# Design review: a two-helix minibinder against a TPR-domain protein from Mesorhizobium

The target is a tetratricopeptide repeat group 5 domain-containing protein from an unclassified Mesorhizobium, and the sequence shown may be one domain of it. Tetratricopeptide repeats are pairs of helices that stack side by side and often serve as docking surfaces for other proteins. The binder is a 65-residue minibinder that meets the target through two helices. Every structure and every binding effect described here was computed, not measured, and would need an experiment to confirm it.

Target sequence: MKEELPMSDDDTHLVQAKEALHKGEVEKAISILLDAMNYESKKAAAAYSLGIVYDSNTDCHDDDLAVSYYSIAESGGIEMATYRIAGLKQRIGDNIESLELFKKISTRNPSAAYWCYRLIQKNEPTDPDAEIFLKSAASQGHILAKRDILMEKLKGRRGAAQMVIGAFGMIRLFRETMAAYAARDELLYQ

Starting binder sequence: MDDDMSPDEEERELLYEFLDPAFELLLALVDISSDDPEEAEKEKKEMRKFYKQFMKRLKKQFKDQ

In silico complex, binder last:
Amino acid sequence: MKEELPMSDDDTHLVQAKEALHKGEVEKAISILLDAMNYESKKAAAAYSLGIVYDSNTDCHDDDLAVSYYSIAESGGIEMATYRIAGLKQRIGDNIESLELFKKISTRNPSAAYWCYRLIQKNEPTDPDAEIFLKSAASQGHILAKRDILMEKLKGRRGAAQMVIGAFGMIRLFRETMAAYAARDELLYQ
Amino acid sequence: MDDDMSPDEEERELLYEFLDPAFELLLALVDISSDDPEEAEKEKKEMRKFYKQFMKRLKKQFKDQ
């Protein structure tokens, strides 16, 4: 039987809320997180967690509440909240605001840069800004952005040599991807 | 249609759509580069076993996020 170390009082709210969500006790988790928001040191993190609850929990889903709590987290310096609001806006079809929010963080968040590319390409496939964001995402290490650059090379009509170069590029990226996730797995479970 | 897919969920699906075909290409290269069909099939069997375990661990990582 595994034994967990005692938690400090400062950390208990978020851990307790996670445990309540894992058990399906959503109202309890919300109550714990609302209490944590009364402490300035916990407010942004608790608001971010409340945003996640209302964004993704099927029992209490509420997009307006999710955005409200993410906005509190964003004001408290949690830049990932901007990413979450952008994703929510995309899901509900507000692609203009979603794109503006992804752009705001695109130089610091590779997935945000990638989604700028995806949104622009979906709306106007020939817009040259799409390629700018794709290359930005790839330069930041985004694996799917790198894949998409290679796919565009494979679509070129430059003959079998170009296709072979593209195919080996895909194999190289595959091996790099597996190595990156294997290293992450080792760190998490050792 | 699953219109409620978050960007993170969509990225995971796109990742799987990349990894599976890329792995199949690697298997095809084993066939092309081998003079011995029995050794090629033995190597591919081990590669499939490894890939299956890798994908199981990867999906667990995303679930634990």

The site is almost entirely helical. Its center is a greasy strip on the target made of Met170, Ile171, Leu173, Phe174, Thr177, Met178 and Tyr181, with Leu144 and Trp115 continuing it to one side. Charged residues fringe the strip: Arg84, Arg91, Arg118, Arg147 and Arg184, with Asp185 as an acidic exception.

The starting binder was modelled to match that layout. On its first helix, Leu14, Leu15, Phe18, Leu19, Ala22, Phe23, Leu25 and Leu29 covered the greasy strip, while Asp8 and Glu10 paired with the target's Arg84 and Arg118. Its second helix added Phe50, Tyr51, Phe54, Leu58 and Phe62 against Phe174, Met178 and Tyr181. Each design below was compared with the baseline, meaning the best binder so far.

1. The first design carried two mutations on helix 1, Leu19Phe and Phe23Met. In the baseline, Leu19 touched the target's Phe174 and Thr177, and Phe23 also lay against Phe174. The pair was disfavored by the calculation, and the baseline stayed as it was. The model did not settle on a reliable placement for either new side chain, so the contacts cannot say which change did the harm.

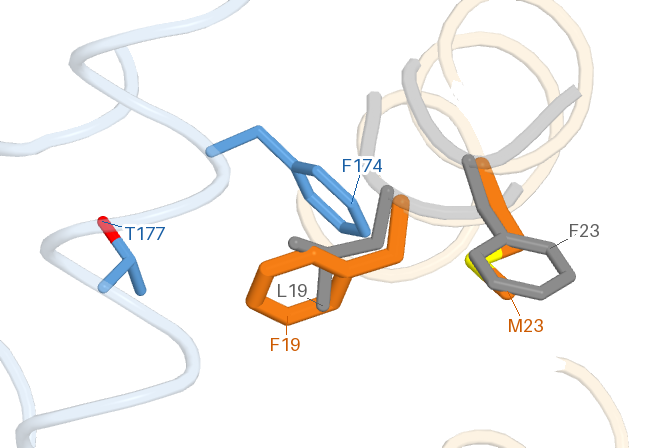
Leu19Phe and Phe23Met near the target's Phe174 and Thr177, with old side chains in gray, new ones in orange and target residues in blue. Dashes in these pictures mark polar contacts in a single prediction; some don't hold up in repeat predictions, and the text doesn't count them.

2. Design 2 combined Asp3Glu, in the loop before helix 1, with Leu58Ser on helix 2. Asp3 had no lasting contact with the target, whereas Leu58 rested on Tyr181. Computed binding went down, and the baseline was kept. No dependable pose came with the result. The likelier culprit is Leu58Ser, which swaps a nonpolar side chain for a small polar one beside an aromatic ring, but the two mutations were not separated.

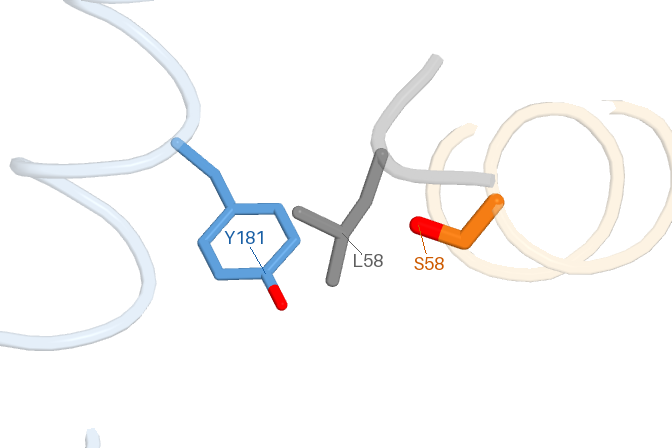
Leu58Ser beside the target's Tyr181.

3. Design 3 made a single mutation, Phe54Tyr, on helix 2. Phe54 sat against the target's Met178 and Tyr181. Predicted binding was weaker, so the baseline did not change. The new side chain's position was uncertain. One plausible reason is that tyrosine brings a polar hydroxyl into a largely nonpolar contact.

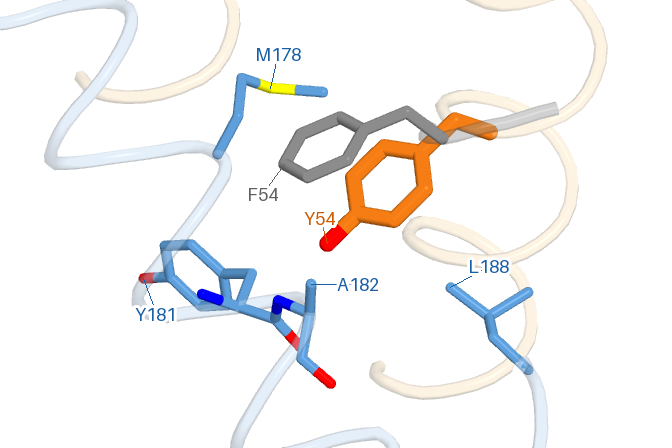
Phe54Tyr among the target's Met178, Tyr181, Ala182 and Leu188.

4. Design 4 carried Asp64Asn, near the end of helix 2, where Asp64 formed a hydrogen bond with the target's Tyr189. The mutation was predicted to be neutral, and the baseline was retained. Asn64 kept no steady contact with the target, and the distant contact between the binder's Asp4 and the target's Arg91 also disappeared from the model. The hydrogen bond at this edge of the interface probably contributed little.

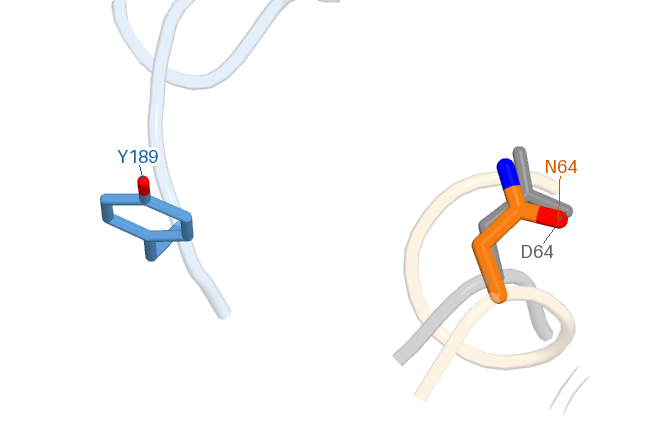
Asp64Asn near the target's Tyr189.

5. Design 5 paired Pro7Val, at the start of helix 1, with Gln61Met on helix 2. Pro7 touched the target's Gly87 and Trp115. Gln61 made a hydrogen bond to the backbone of Tyr181 and lay against Asp185 and Leu188. Predicted binding was far stronger, and this design became the new baseline. Val7 kept both earlier contacts and added Tyr83 and Gln90. Met61 gave up the hydrogen bond but lay against Tyr181, Arg184, Asp185 and Leu188. More nonpolar contact at both positions may explain the gain, though its division between them is unknown.

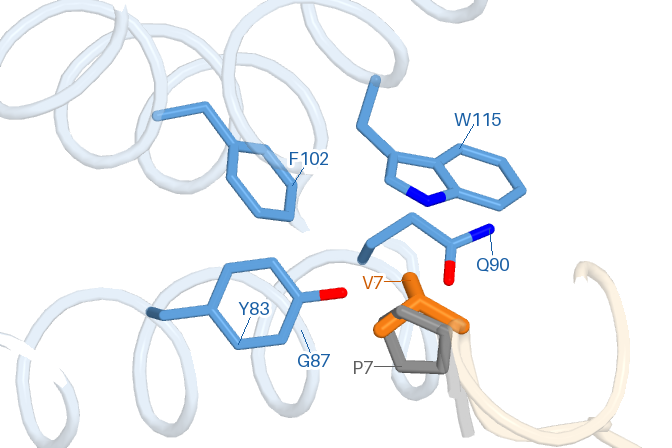
Pro7Val near the target's Tyr83, Gly87, Gln90, Phe102 and Trp115.

6. Design 6 returned to position 54 with Phe54Ile. As before, the baseline's Phe54 contacted the target's Met178 and Tyr181. The calculation disfavored this mutation strongly, and the baseline stood. Ile54 had no trustworthy pose. Isoleucine is nonpolar but lacks an aromatic ring, so greasiness alone does not seem to be enough here.

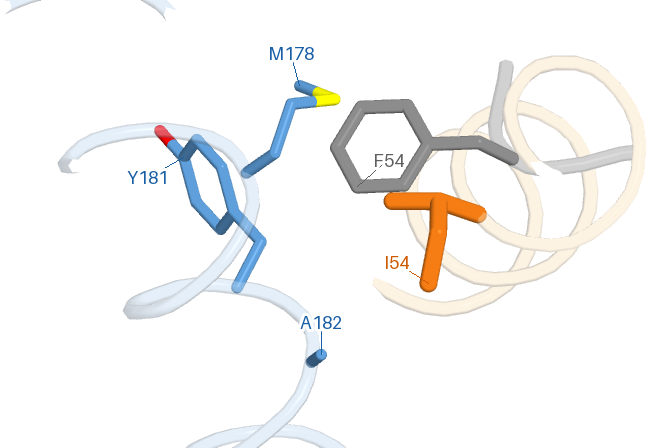
Phe54Ile near the target's Met178, Tyr181 and Ala182.

7. Design 7 tested Met61Arg. The baseline's Met61 spanned the target's Tyr181, Arg184, Asp185 and Leu188. Computed binding fell, and Met61 was kept. Arg61 formed a salt bridge with Asp185 but also placed its positive charge close to that of Arg184. The repulsion, together with the loss of nonpolar contact, may have outweighed the new salt bridge.

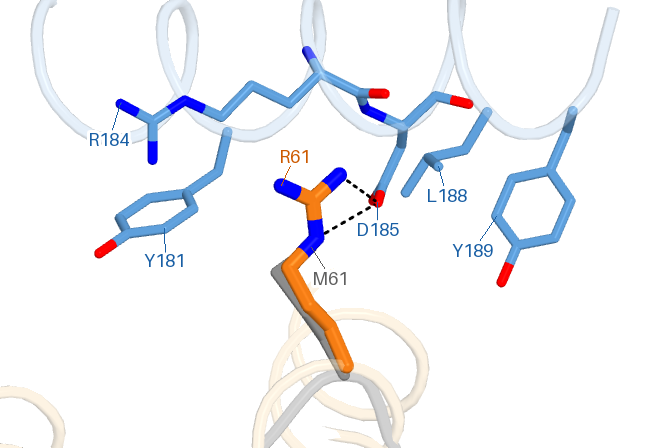
Met61Arg among the target's Tyr181, Arg184, Asp185, Leu188 and Tyr189.

8. Design 8 carried Arg12His on helix 1, at a position with no steady contact with the target. The mutation was predicted to be beneficial, and the design replaced the baseline. His12 did not reach the target either, and the only listed change was that Met61 no longer touched Tyr181. The contacts therefore do not explain the improvement.

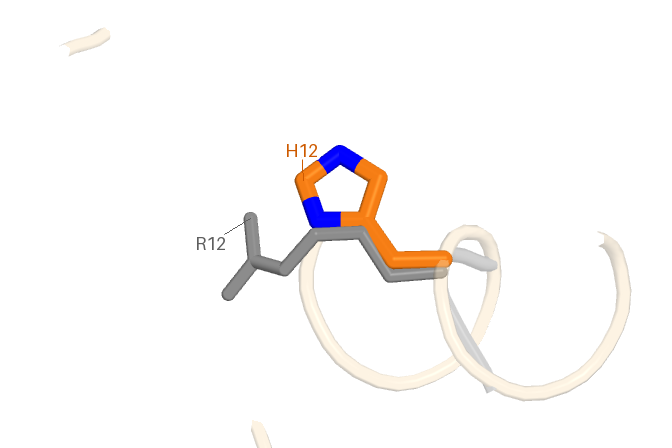
Arg12His on the binder's first helix, with no target residue close enough to be drawn.

9. Design 9 changed two helix 2 residues, Lys60Arg and Phe62Ile. Lys60 made only a marginal contact with the target's Tyr189, while Phe62 lay against Tyr181. Computed binding went down sharply, leaving the baseline in place. Neither new side chain was placed with confidence. Losing the aromatic ring at position 62 is the more obvious suspect, since Lys60Arg preserves the charge, but the pair does not prove it.

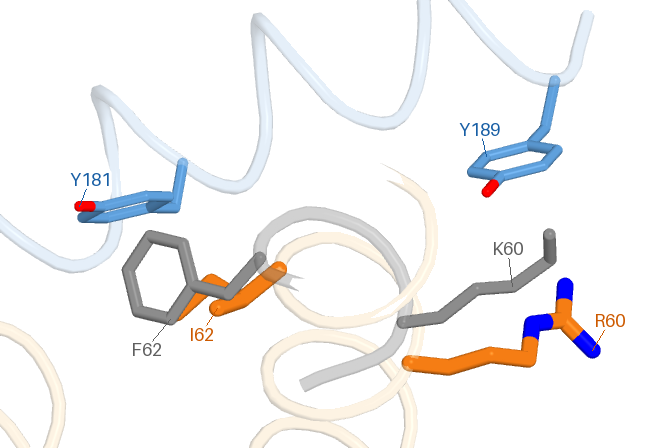
Lys60Arg and Phe62Ile near the target's Tyr181 and Tyr189.

10. Design 10 joined Leu15Phe on helix 1 to Phe50Ile on helix 2. Leu15 contacted the target's Tyr181, and Phe50 contacted Met178. The combination was predicted to be strongly deleterious, so the baseline carried on. There was no reliable pose from which to read new contacts. One change enlarged a side chain and the other removed a ring, and the result does not assign blame to either.

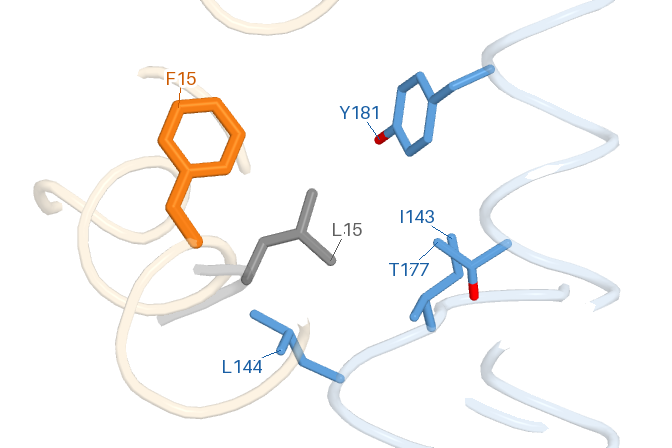
Leu15Phe laid onto the baseline's pose, near the target's Ile143, Leu144, Thr177 and Tyr181.

11. Design 11 tested Phe23Met on its own, after its earlier appearance beside Leu19Phe. Phe23 lay against the target's Phe174. Predicted binding was weaker, and Phe23 remained in the baseline. Met23 was modelled with confidence and still touched Phe174, so the contact survived in a different form. The likely loss is the pairing of two aromatic side chains.

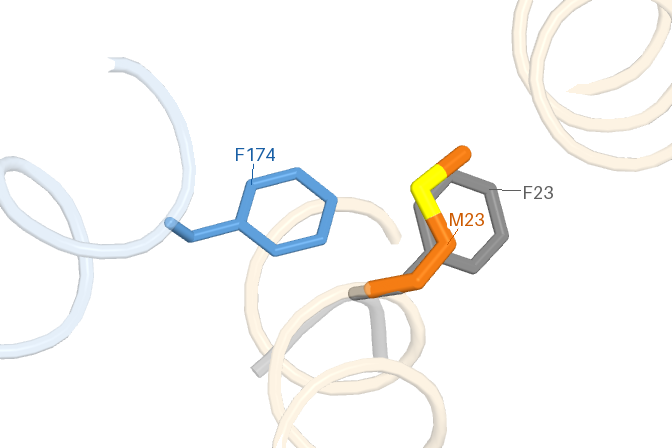
Phe23Met beside the target's Phe174.

12. Design 12 carried Ala22Gly on helix 1, where Ala22 sat against the target's Phe174. The calculation came out against it, and the baseline was unchanged. Gly22 only grazed Phe174. Elsewhere, Tyr51 moved from Phe174 to Met178, Phe54 gained Ala182, and Leu29 lost Ile171. Glycine has no side chain to fill the space, and it also tends to loosen helices, so either effect could contribute.

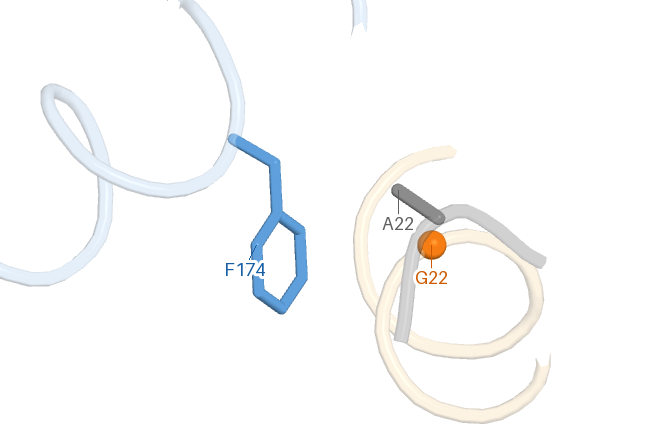
Ala22Gly beside the target's Phe174.

13. Design 13 introduced Leu14Tyr on helix 1. Leu14 touched the target's Leu144. Computed binding dropped by a large margin, and the baseline kept its leucine. The model gave no firm placement for Tyr14. The larger, more polar side chain probably suits this spot poorly.

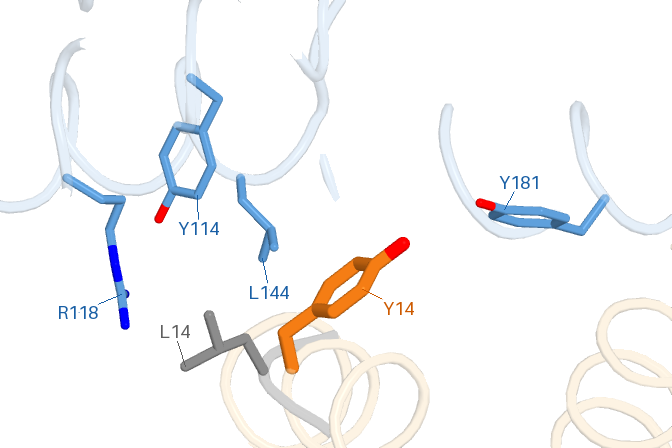
Leu14Tyr laid onto the baseline's pose, near the target's Tyr114, Arg118, Leu144 and Tyr181.

14. Design 14 combined Asp8Asn with Leu15Phe, both on helix 1. Asp8 held a hydrogen bond to the target's Tyr83 and a salt bridge with Arg84, while Leu15 contacted Tyr181. Predicted binding was much weaker, and neither mutation was carried forward. The pose was again unreliable. Asn8 cannot supply the negative charge that paired with Arg84, but Leu15Phe may share the blame.

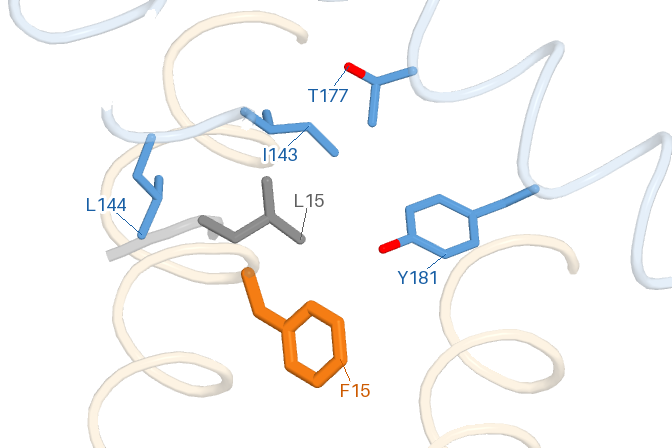
Leu15Phe near the target's Ile143, Leu144, Thr177 and Tyr181.

15. Design 15 made the mutation Pro21Phe, in the middle of helix 1, where Pro21 had no steady contact with the target. It was favored by the calculation and became the new baseline. Phe21 reached Met151, Leu154 and Met170. Leu25 also gained Met170, while Leu29 lost Ile171. A large nonpolar side chain facing nonpolar target residues is a reasonable explanation for the gain.

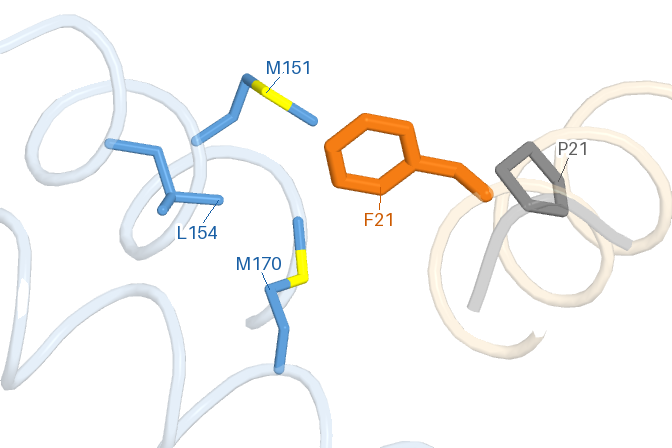
Pro21Phe near the target's Met151, Leu154 and Met170.

16. Design 16 paired Ala22Asp with Met61Arg. Ala22 lay against the target's Phe174, and Met61 against Arg184, Asp185 and Leu188. The pair was predicted to be highly deleterious, and the baseline held. Asp22 touched Met170 and Phe174, placing a charge against nonpolar residues. Arg61 bonded to the backbone of Tyr181 and paired with Asp185, but again sat close to Arg184. Phe21 lost Leu154, Leu25 lost Met170, and Leu26 gained Ile171. Both mutations look ill-suited, though their shares cannot be separated.

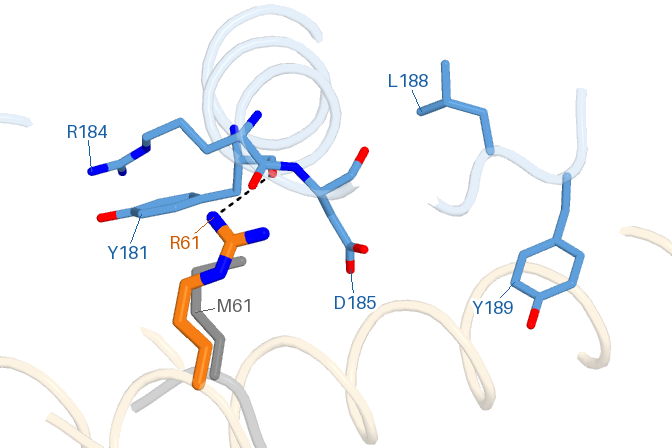
Met61Arg among the target's Tyr181, Arg184, Asp185, Leu188 and Tyr189.

17. Design 17 carried Phe18Val on helix 1. Phe18 had the widest reach of any binder residue, touching the target's Ile143, Arg147, Met170, Leu173, Phe174 and Thr177. Computed binding collapsed, and Phe18 was retained. Val18 had no dependable pose. Valine is much smaller and has no ring, so it probably cannot cover the same surface.

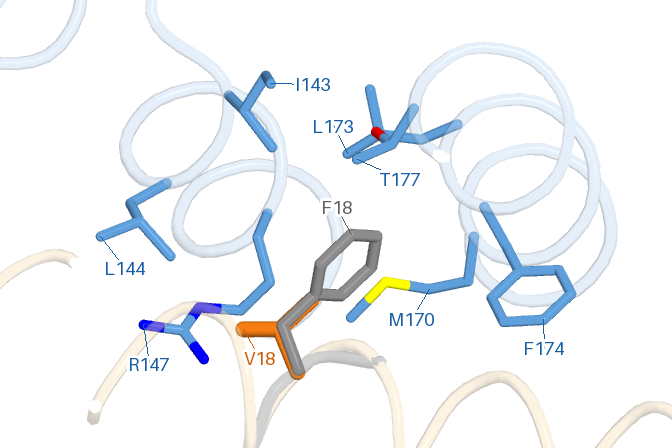
Phe18Val laid onto the baseline's pose, near the target's Ile143, Leu144, Arg147, Met170, Leu173, Phe174 and Thr177.

The overall best was therefore design 15, which carries Pro7Val, Arg12His, Pro21Phe and Gln61Met. Its predicted binding is far stronger than that of the starting binder, and its interface was modelled with confidence.

Final binder sequence: MDDDMSVDEEEHELLYEFLDFAFELLLALVDISSDDPEEAEKEKKEMRKFYKQFMKRLKKMFKDQ

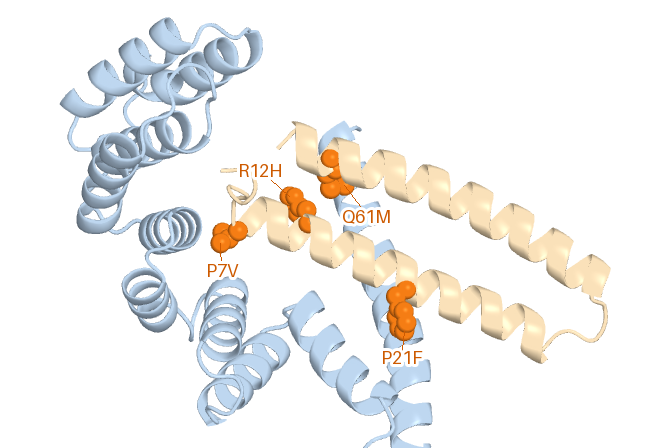
The whole final complex, with the target in pale blue, the binder in pale orange and the side chains that differ from the start as orange spheres.

What this target wants from a binder, according to the predictions, is a nonpolar helical face set against the strip from Met170 to Tyr181. Phe18 appears central, and valine was a poor substitute. Phe23 was favored over methionine, and Phe54 over both tyrosine and isoleucine, so these positions seem to need a nonpolar aromatic side chain. Phe21 extends the same surface toward Met151 and Leu154.

Size matters as well. Position 22 favors a small alanine over glycine, and aspartate there fared badly in a pair. Leucine is favored over tyrosine at position 14. Leucine also looks right at position 15, since both designs with phenylalanine there did much worse, but each carried a second mutation. Leu58 and Phe62 probably belong to the nonpolar face too, with the same reservation.

At the edges, methionine is favored over arginine at position 61, where Arg184 makes added positive charge risky even with Asp185 nearby. Val7 and Met61 arrived together, so their separate value is unknown. Keeping Asp8 opposite Arg84 is sensible but not proven in isolation, while the hydrogen bond from Asp64 to Tyr189 appears dispensable. His12 is worth keeping on the strength of the prediction, although its contacts give no reason. Above all, the predictions favor avoiding polar or charged replacements in the greasy center, and avoiding the loss of its aromatic rings.